Researcher: The target is a DUF3090 family protein from an Actinomycetes bacterium.

Target sequence: MGRRQRQVRYEVVDPDRFIVGTVGAPGERAFYVQAKKDRQVFSVAIEKDQVRAIVSRLEIIIAGVKRANPFELLEPMPIDDEALDSPVDSLFVTGAISISWDDQMKIVNFEFYEATSQEGQDDTEVLALSISLGSAQSFVNRSKAVVNAGRLPCPFCSIPIDPRGHLCPRANGYKR

Starting minibinder: NSRSLDENFEEALEEHKDEMSDEDIKSIRKAFEKVKAMMLRQPGKGKFRITFNFTDKDGNEKSLTIEIEFQ

This is the structural model for those sequences.
Amino acid sequence: MGRRQRQVRYEVVDPDRFIVGTVGAPGERAFYVQAKKDRQVFSVAIEKDQVRAIVSRLEIIIAGVKRANPFELLEPMPIDDEALDSPVDSLFVTGAISISWDDQMKIVNFEFYEATSQEGQDDTEVLALSISLGSAQSFVNRSKAVVNAGRLPCPFCSIPIDPRGHLCPRANGYKR
Amino acid sequence: NSRSLDENFEEALEEHKDEMSDEDIKSIRKAFEKVKAMMLRQPGKGKFRITFNFTDKDGNEKSLTIEIEFQ
């Protein structure tokens, strides 16, 4: 029923970097998703629960594709543990998120929809991305680490536990 | 070059203006200015694609795609 609705769509195909990250002090962190292509960085603001929802959906997609294509090689992307690219200028605050698998093209499609703040708003923005299954797996791995890092301070040094390597605890809960 | 980007945008817009309301034109111009500002703050060259989806006076769905290139 979108008569007279207007949509601005930003498209990033196969970004060089597609990550979630945070800005701010522990306990006050703001979450952002960034996609980088050819030195251009696109950011959208997102909430922690939305990050968890993306991870859950991607895990379902990845598991389903692996079951349907058990002999297909999945080359993981290198681990990306670097901070968000600066400056963090979000296009919009994210509302609805659509994630789907295109089996013909072998890509995962994302659409991040602008959160509407007014009833009857007829202008919307969308950030659309397409990525490989390997990049989707890397996004999942990083997102789990980012979501968990700010909640588990080390009992000896009070620094948030880095799930990739912290000498103080036995960290088996972040990776296999 | 900012002037060249503005000229390319206006040329593309002119080709489609007779299908667009004043509100449509205002909306795509706002999006263009946002992207231009973002690109000017970021170092390097690149190419952007913006697709503007709207409904014309007859109820037909239309799309306008603008490519923005920094050298």
């Amino acid at each position: 029923m979108g008569r007279r609705q207007r949509q601005v769509r930003y498209e990033v195909v196969d970004p060089d970097r597609f990550i979630v990250g945070t800005v701010g002090a522990p306990g006050e962190r703001a979450f952002y998703v960034q996609a980088k292509k050819d030195r251009q960085v696109f950011s959208v603001a997102i909430e922690k629960d939305q990050v968890r929802a993306i991870v859950s959906r991607l895990e379902i997609i990845i598991a389903g594709v692996k079951r349907a294509n058990p002999f297909e090689l999945l080359e993981p992307m290198p681990i990306d543990d670097e901070a968000l690219d600066s400056p963090v200028d979000s296009l919009f605050v994210t509302g609805a998120i659509s994630i789907s698998w295109d089996d013909q093209m072998k890509i995962v499609n994302f659409e991040f929809y602008e959160a509407t703040s007014q009833e009857g708003q007829d202008d919307t923005e969308v950030l659309a991305l397409s990525i490989s299954l390997g990049s989707a797996q890397s996004f999942v791995n990083r997102s789990k680490a980012v979501v968990n890092a700010g909640r588990l301070p080390c009992p000896f040094c009070s620094i948030p536990i880095d799930p990739r390597g912290h000498l103080c605890p036995r960290a088996n809960g972040y990776k296999r | 070059n900012s002037r060249s980007l503005d000229e390319n945008f206006e040329e593309a817009l002119e080709e489609h203006k007779d299908e667009m309301s004043d509100e449509d034109i205002k909306s795509i111009r706002k999006a263009f200015e946002k992207v231009k500002a973002m690109m000017l703050r970021q170092p390097g060259k690149g190419k952007f694609r913006i697709t503007f989806n709207f409904t014309d006076k007859d109820g037909n769905e239309k799309s306008l795609t603008i490519e923005i290139e920094f050298q």

Modeller: All the structures and binding effects I describe are predicted by computer, and none is measured.

Researcher: What does p.Ile50Leu do in the binder's first strand?

Modeller: The design is about as likely to bind, by the model, so the starting sequence stays. Ile50 rests against the target's Tyr10, and leucine keeps that contact while also reaching Val8. Binder Met38 gains contact with target Phe42. Either branched hydrocarbon seems to suit this nonpolar patch.

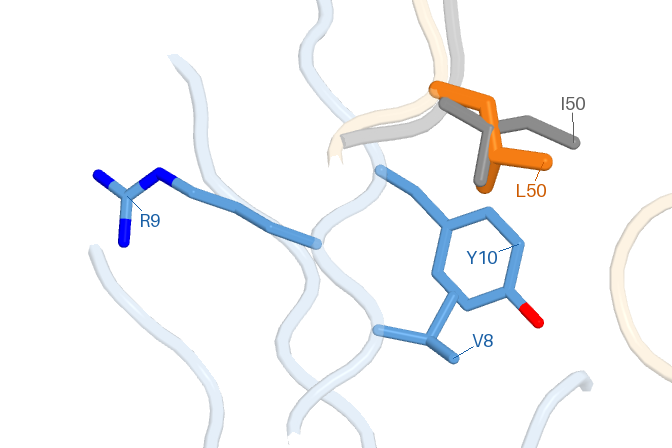
The p.Ile50Leu edit beside target Val8, Arg9 and Tyr10, with the old side chain gray, the new one orange and target residues blue. Only one of the repeated predictions is pictured each time, with dashes for its possible hydrogen bonds; the text follows the consensus of the predictions, so the two can differ.

Researcher: And p.Glu23Asp, in the second helix?

Modeller: Predicted binding hardly moves, and the edit is dropped. Glu23 lies against the target's Arg6, whereas the shorter aspartate forms a salt bridge with it. Binder Pro43 also gains a backbone hydrogen bond to target Arg39. Both acids offer Arg6 the same charge, which may be why they are interchangeable.

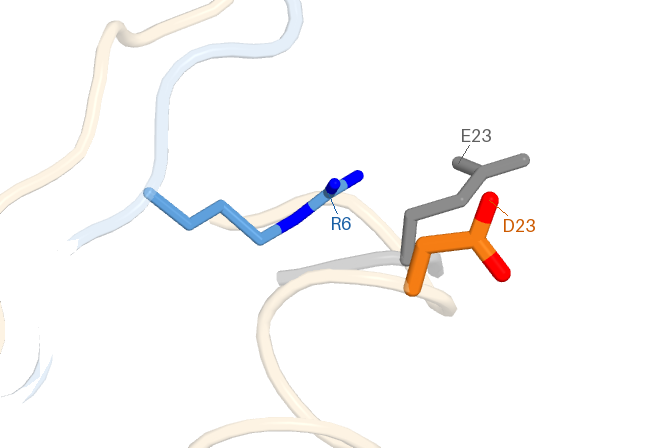
The p.Glu23Asp edit with target Arg6.

Researcher: What about p.Ile50Asp?

Modeller: The model makes this design far less likely to bind, and we keep isoleucine. Its contact with target Tyr10 has no counterpart to examine, because the variant finds no reliable placement. Since leucine is tolerated, I infer that the site needs a hydrophobic group and that burying a charge there is costly.

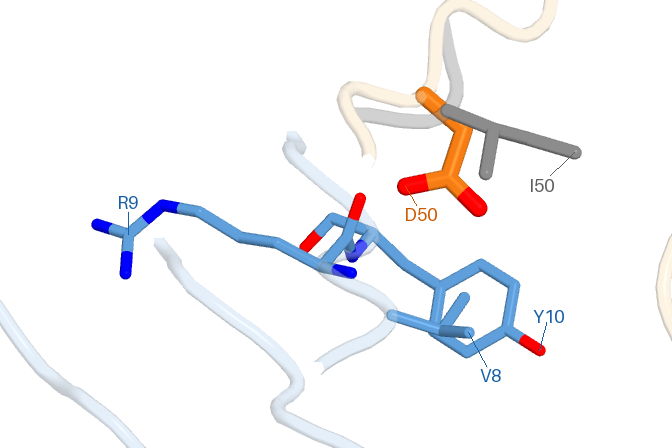
The p.Ile50Asp variant laid onto the earlier design's pose, with target Val8, Arg9 and Tyr10.

Researcher: Next door in that strand, how does p.Arg49Ala fare?

Modeller: It is neither more nor less likely to bind, by the model, so arginine stays. Arg49 only grazes the target's Arg9, Tyr10 and Glu11, and alanine just brushes Arg9. In this design, the long side chain apparently contributes little.

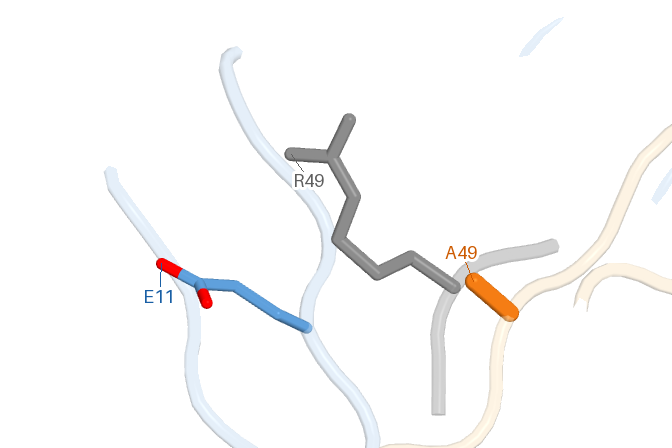
The p.Arg49Ala edit with target Glu11.

Researcher: Further along the strand, what happens with p.Phe52Met?

Modeller: Binding becomes less likely in the model, and the edit is set aside. Methionine meets the target's Arg6 and Val8, as phenylalanine does, but binder Ala31 loses Val8. Backbone hydrogen bonds appear with target Gln7 and Glu11, while binder Asn53 loses its side-chain bond to Gln7. A rigid ring may support the surrounding packing better than a flexible chain.

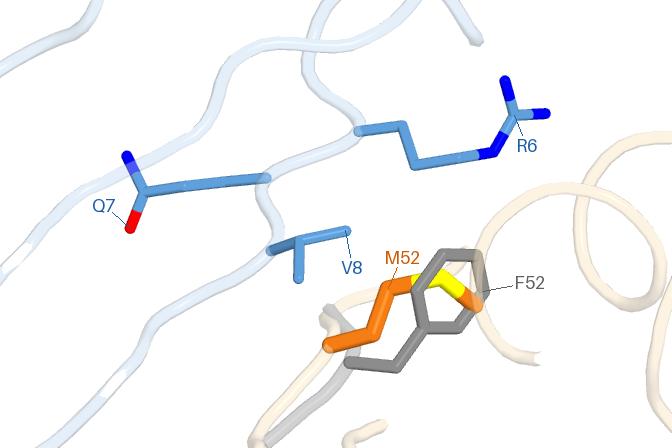
The p.Phe52Met edit with target Arg6, Gln7 and Val8.

Researcher: How about p.Ala31Glu, in the middle of the second helix?

Modeller: That design is much less likely to bind, by the model, so alanine remains. Its methyl group sits against the target's Val8, and with glutamate no dependable complex emerges. A larger, charged group probably fits this nonpolar spot poorly, though size and charge can't be separated here.

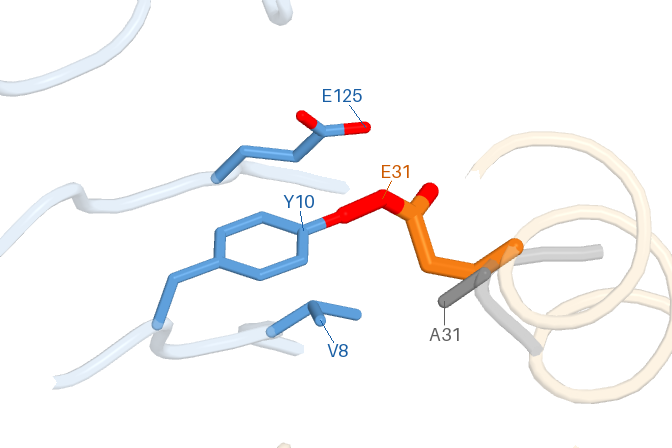
The p.Ala31Glu edit with target Val8, Tyr10 and Glu125.

Researcher: What does p.Lys45Arg do in the loop after that helix?

Modeller: The predicted chance of binding stays level, and we don't take it forward. Lysine and arginine both skim the target's Asp38, Arg39 and Gln40. Exchanging one long, positive side chain for another seems to change little at such a loose contact.

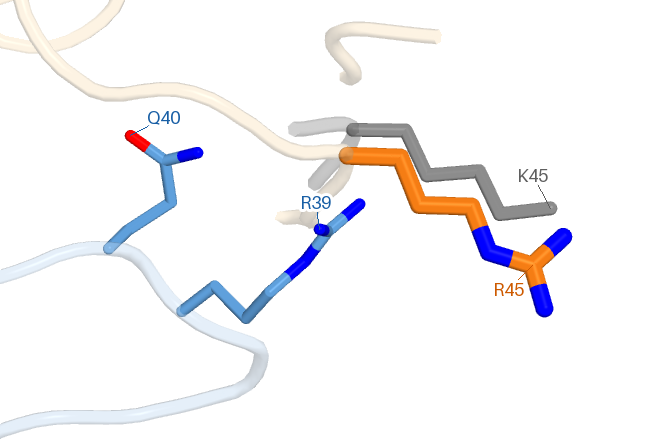
The p.Lys45Arg edit with target Arg39 and Gln40.

Researcher: And p.Pro43Gly, in the same loop?

Modeller: This design is more likely to bind, by the model, and becomes the best design so far. Proline only lightly touches the target's Arg39 and Gln40, and glycine makes no lasting contact, so the position's own contacts don't explain the gain. Binder Met38 now meets target Phe42. Perhaps a freer backbone lets the helix end settle.

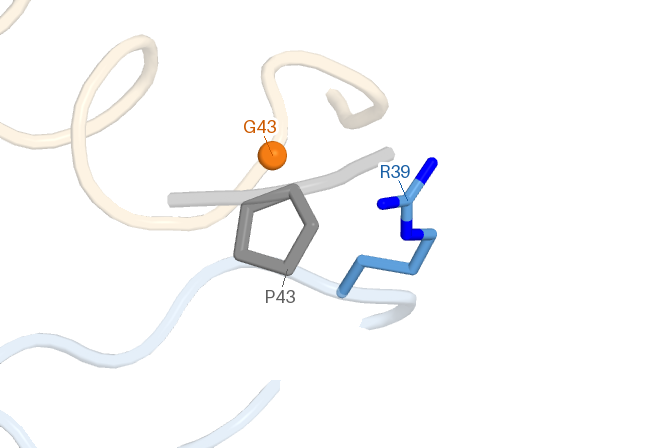
The p.Pro43Gly edit with target Arg39.

Researcher: With Gly43 in place, what does p.Lys34Phe do in the second helix?

Modeller: The modelled likelihood of binding falls sharply, so lysine stays. Lys34 donates a hydrogen bond to the backbone of target Leu91 and forms a salt bridge with Glu125. Phenylalanine leans on Leu91 but can do neither. This spot appears to need a positive hydrogen-bond donor more than hydrophobic bulk.

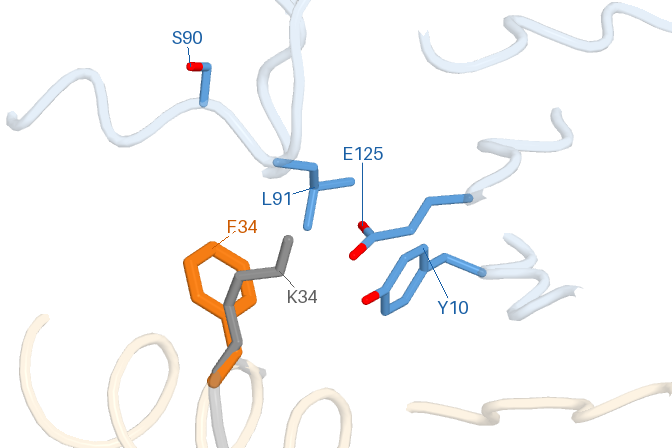
The p.Lys34Phe edit with target Tyr10, Ser90, Leu91 and Glu125.

Researcher: Back in the first strand, what about p.Asn53Asp?

Modeller: By the model, it is less likely to bind than the best design so far, and is dropped. Asn53 bonds to the target's Gln7 through both backbone and side chain, while aspartate keeps only the backbone pairing. The lost bond or the new negative charge could be responsible, and this edit alone can't say which.

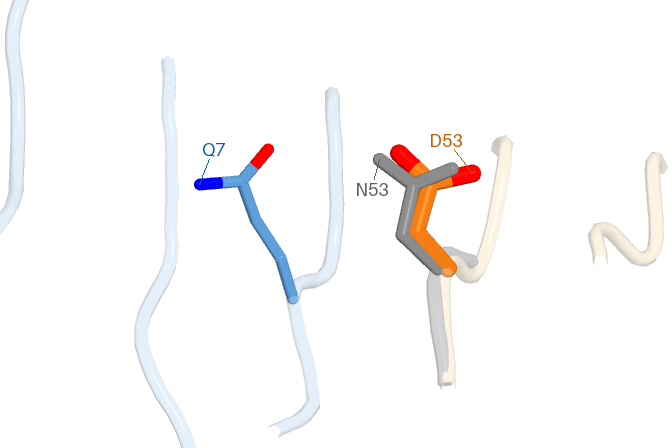
The p.Asn53Asp edit with target Gln7.

Researcher: How does p.Lys45Pro fare in the loop?

Modeller: The model finds it more likely to bind, making it the best design so far. Lysine here lies against the target's Arg39. Proline nestles against Asp38 as well, and its backbone hydrogen-bonds to that of Arg39. The backbones of binder Met39 and Gly43 gain bonds to target Gln40, and binder Arg49 settles against Glu11. Since arginine changes little, I infer that proline helps by shaping the loop.

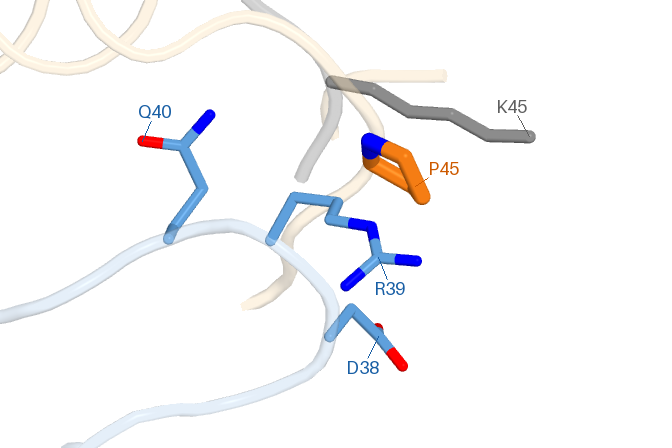
The p.Lys45Pro edit with target Asp38, Arg39 and Gln40.

Researcher: Carrying Gly43 and Pro45, what happens with p.Asp24Glu, early in the second helix?

Modeller: It is far less likely to bind, by the model, and aspartate stays. Asp24 forms a salt bridge with the target's Arg6. Glutamate still touches Arg6, but its bridge moves to Arg4. Binder Phe52 loses Arg6, and the binder loses contacts with target Asp38 and Gln40, although its Met38 gains Leu91. The shorter acid may hold Arg6 where the neighbouring packing needs it.

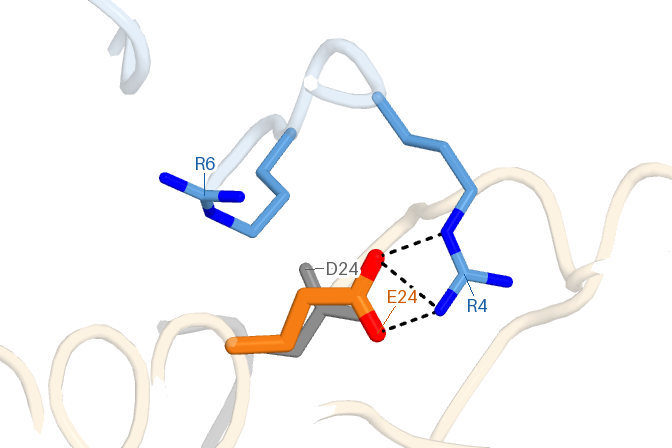
The p.Asp24Glu edit with target Arg4 and Arg6.

Researcher: And p.Arg49Lys in the strand?

Modeller: The prediction shifts toward less likely binding, so we keep arginine. Arg49 now has a salt bridge and a backbone pairing with target Glu11, and lysine retains the bridge but loses the pairing. The same contacts with target Asp38 and Gln40 disappear, and Leu91 is again gained. Alanine was tolerated before the loop edits, so arginine may matter only in this newer arrangement.

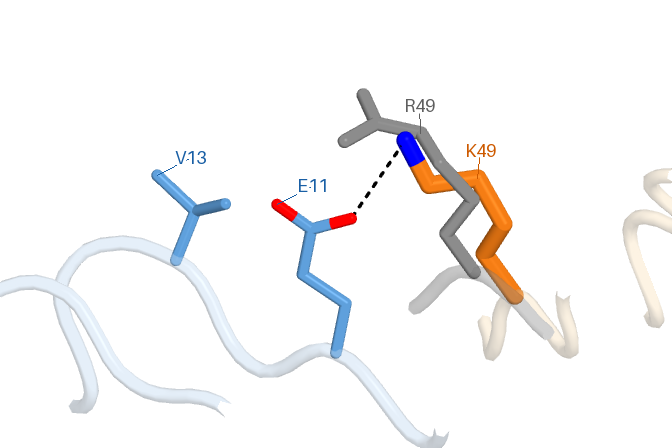
The p.Arg49Lys edit with target Glu11 and Val13.

Researcher: What does p.Gln42Arg do at the end of the second helix?

Modeller: This design is less likely to bind, by the model, and isn't kept. Gln42 touches the target's Gln40 and Val41 and hydrogen-bonds to the Val41 backbone. Arginine still touches Val41, but bonds instead to Arg39 and the backbones of Ser86 and Pro87. Binder Met39 loses its bond to target Gln40, and binder Pro45 loses target Asp38. The new bonds apparently don't repay that disruption.

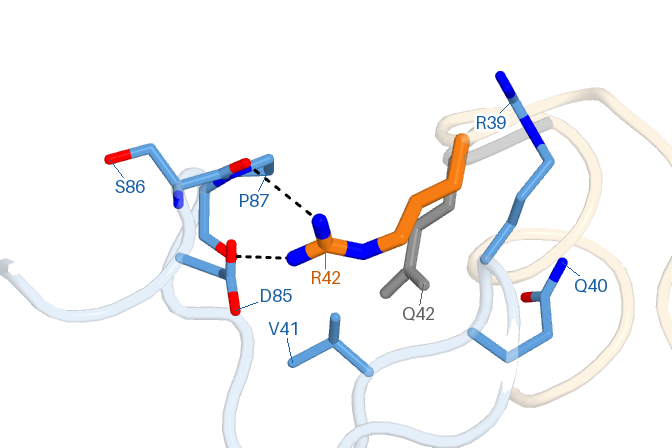
The p.Gln42Arg edit with target Arg39, Gln40, Val41, Asp85, Ser86 and Pro87.

Researcher: How about p.Lys57Trp, in the loop after the first strand?

Modeller: The model sees no real difference in the chance of binding, so lysine remains. Both side chains make only glancing contact with the target's Arg4. The large ring seems to find nothing to settle into at this edge.

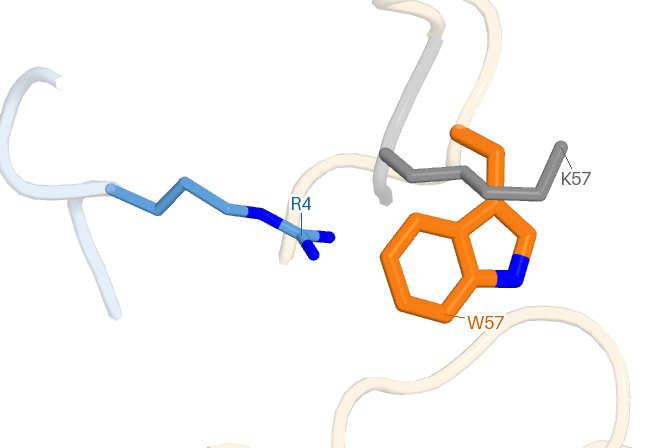
The p.Lys57Trp edit with target Arg4.

Researcher: What about p.Phe48Ile, at the start of the first strand?

Modeller: Binding is more likely, by the model, and this becomes the best design so far. Phenylalanine contacts the target's Phe42, while isoleucine reaches both Phe42 and Tyr10. Binder Met39 takes over from Met38 against Phe42, and Met38 meets target Asp89 and Leu91. Some packing against target Arg9 and Glu11 is lost. The smaller, strand-friendly side chain may let the hydrophobic cluster fit together better.

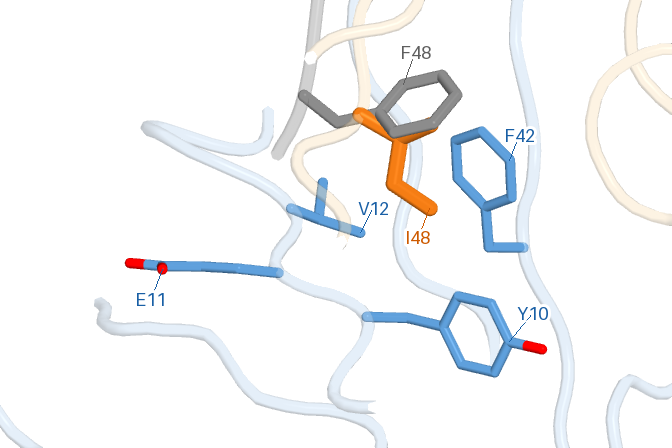
The p.Phe48Ile edit with target Tyr10, Glu11, Val12 and Phe42.

Researcher: Adding to that design, what does p.Asn53Ser do?

Modeller: It is about equally likely to bind, by the model, and asparagine stays. Serine keeps the backbone pairing with target Gln7 and loses the side-chain bond, just as aspartate does. That suggests the bond is dispensable and aspartate's charge is the likelier problem, although the surrounding design differs.

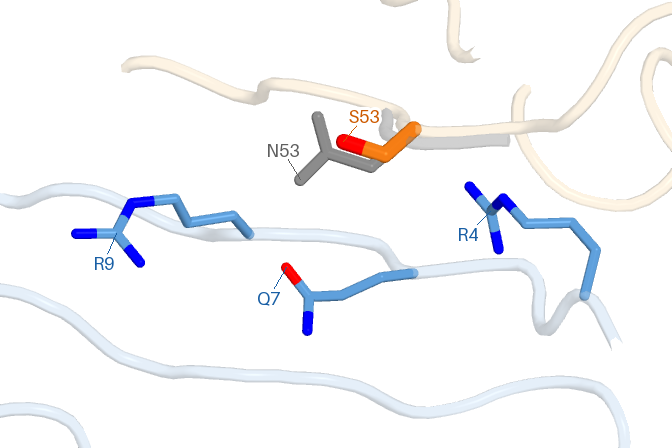
The p.Asn53Ser edit with target Arg4, Gln7 and Arg9.

Researcher: Which design is best overall?

Modeller: The one carrying p.Pro43Gly/p.Lys45Pro/p.Phe48Ile. By the model, it is far more likely to bind than the starting design, and its interface is predicted with confidence.

Final sequence: NSRSLDENFEEALEEHKDEMSDEDIKSIRKAFEKVKAMMLRQGGPGKIRITFNFTDKDGNEKSLTIEIEFQ

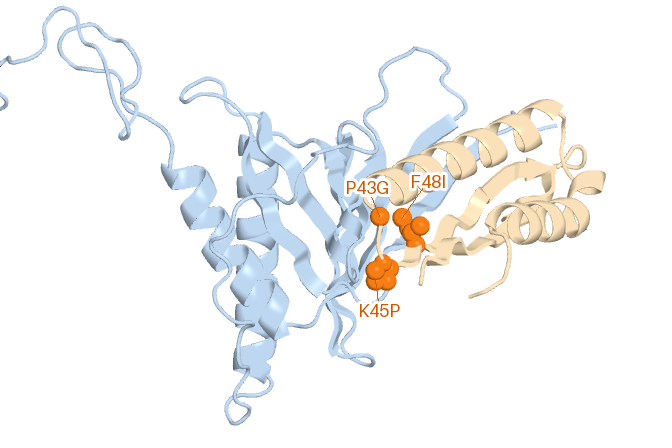
The whole final complex, with the target pale blue, the binder pale orange and side chains that differ from the start as orange spheres.

Researcher: What does this target want from a binder?

Modeller: The predictions favor a strand whose backbone, at binder positions 49, 51 and 53, pairs with the target's Glu11, Arg9 and Gln7. Beside it, target Val8, Tyr10 and Phe42 want nonpolar cover: small Ala31, branched Ile48, isoleucine or leucine at 50, and aromatic Phe52. Binder Val35, Met38 and Met39 extend that surface, though no edit probes them.

Around this core, the predictions favor binder Asp24 for target Arg6, Lys34 for Glu125 and the Leu91 backbone, and Gln42 for the Val41 backbone. They also favor Gly43 and Pro45 along the target's Asp38 to Gln40, with Arg49 facing Glu11 once that loop is in place. Binder positions 23 and 57 tolerate the edits tried. The things to avoid are acids at 31, 50 and 53, a longer acid at 24, phenylalanine at 34, methionine at 52, arginine at 42 and lysine at 49.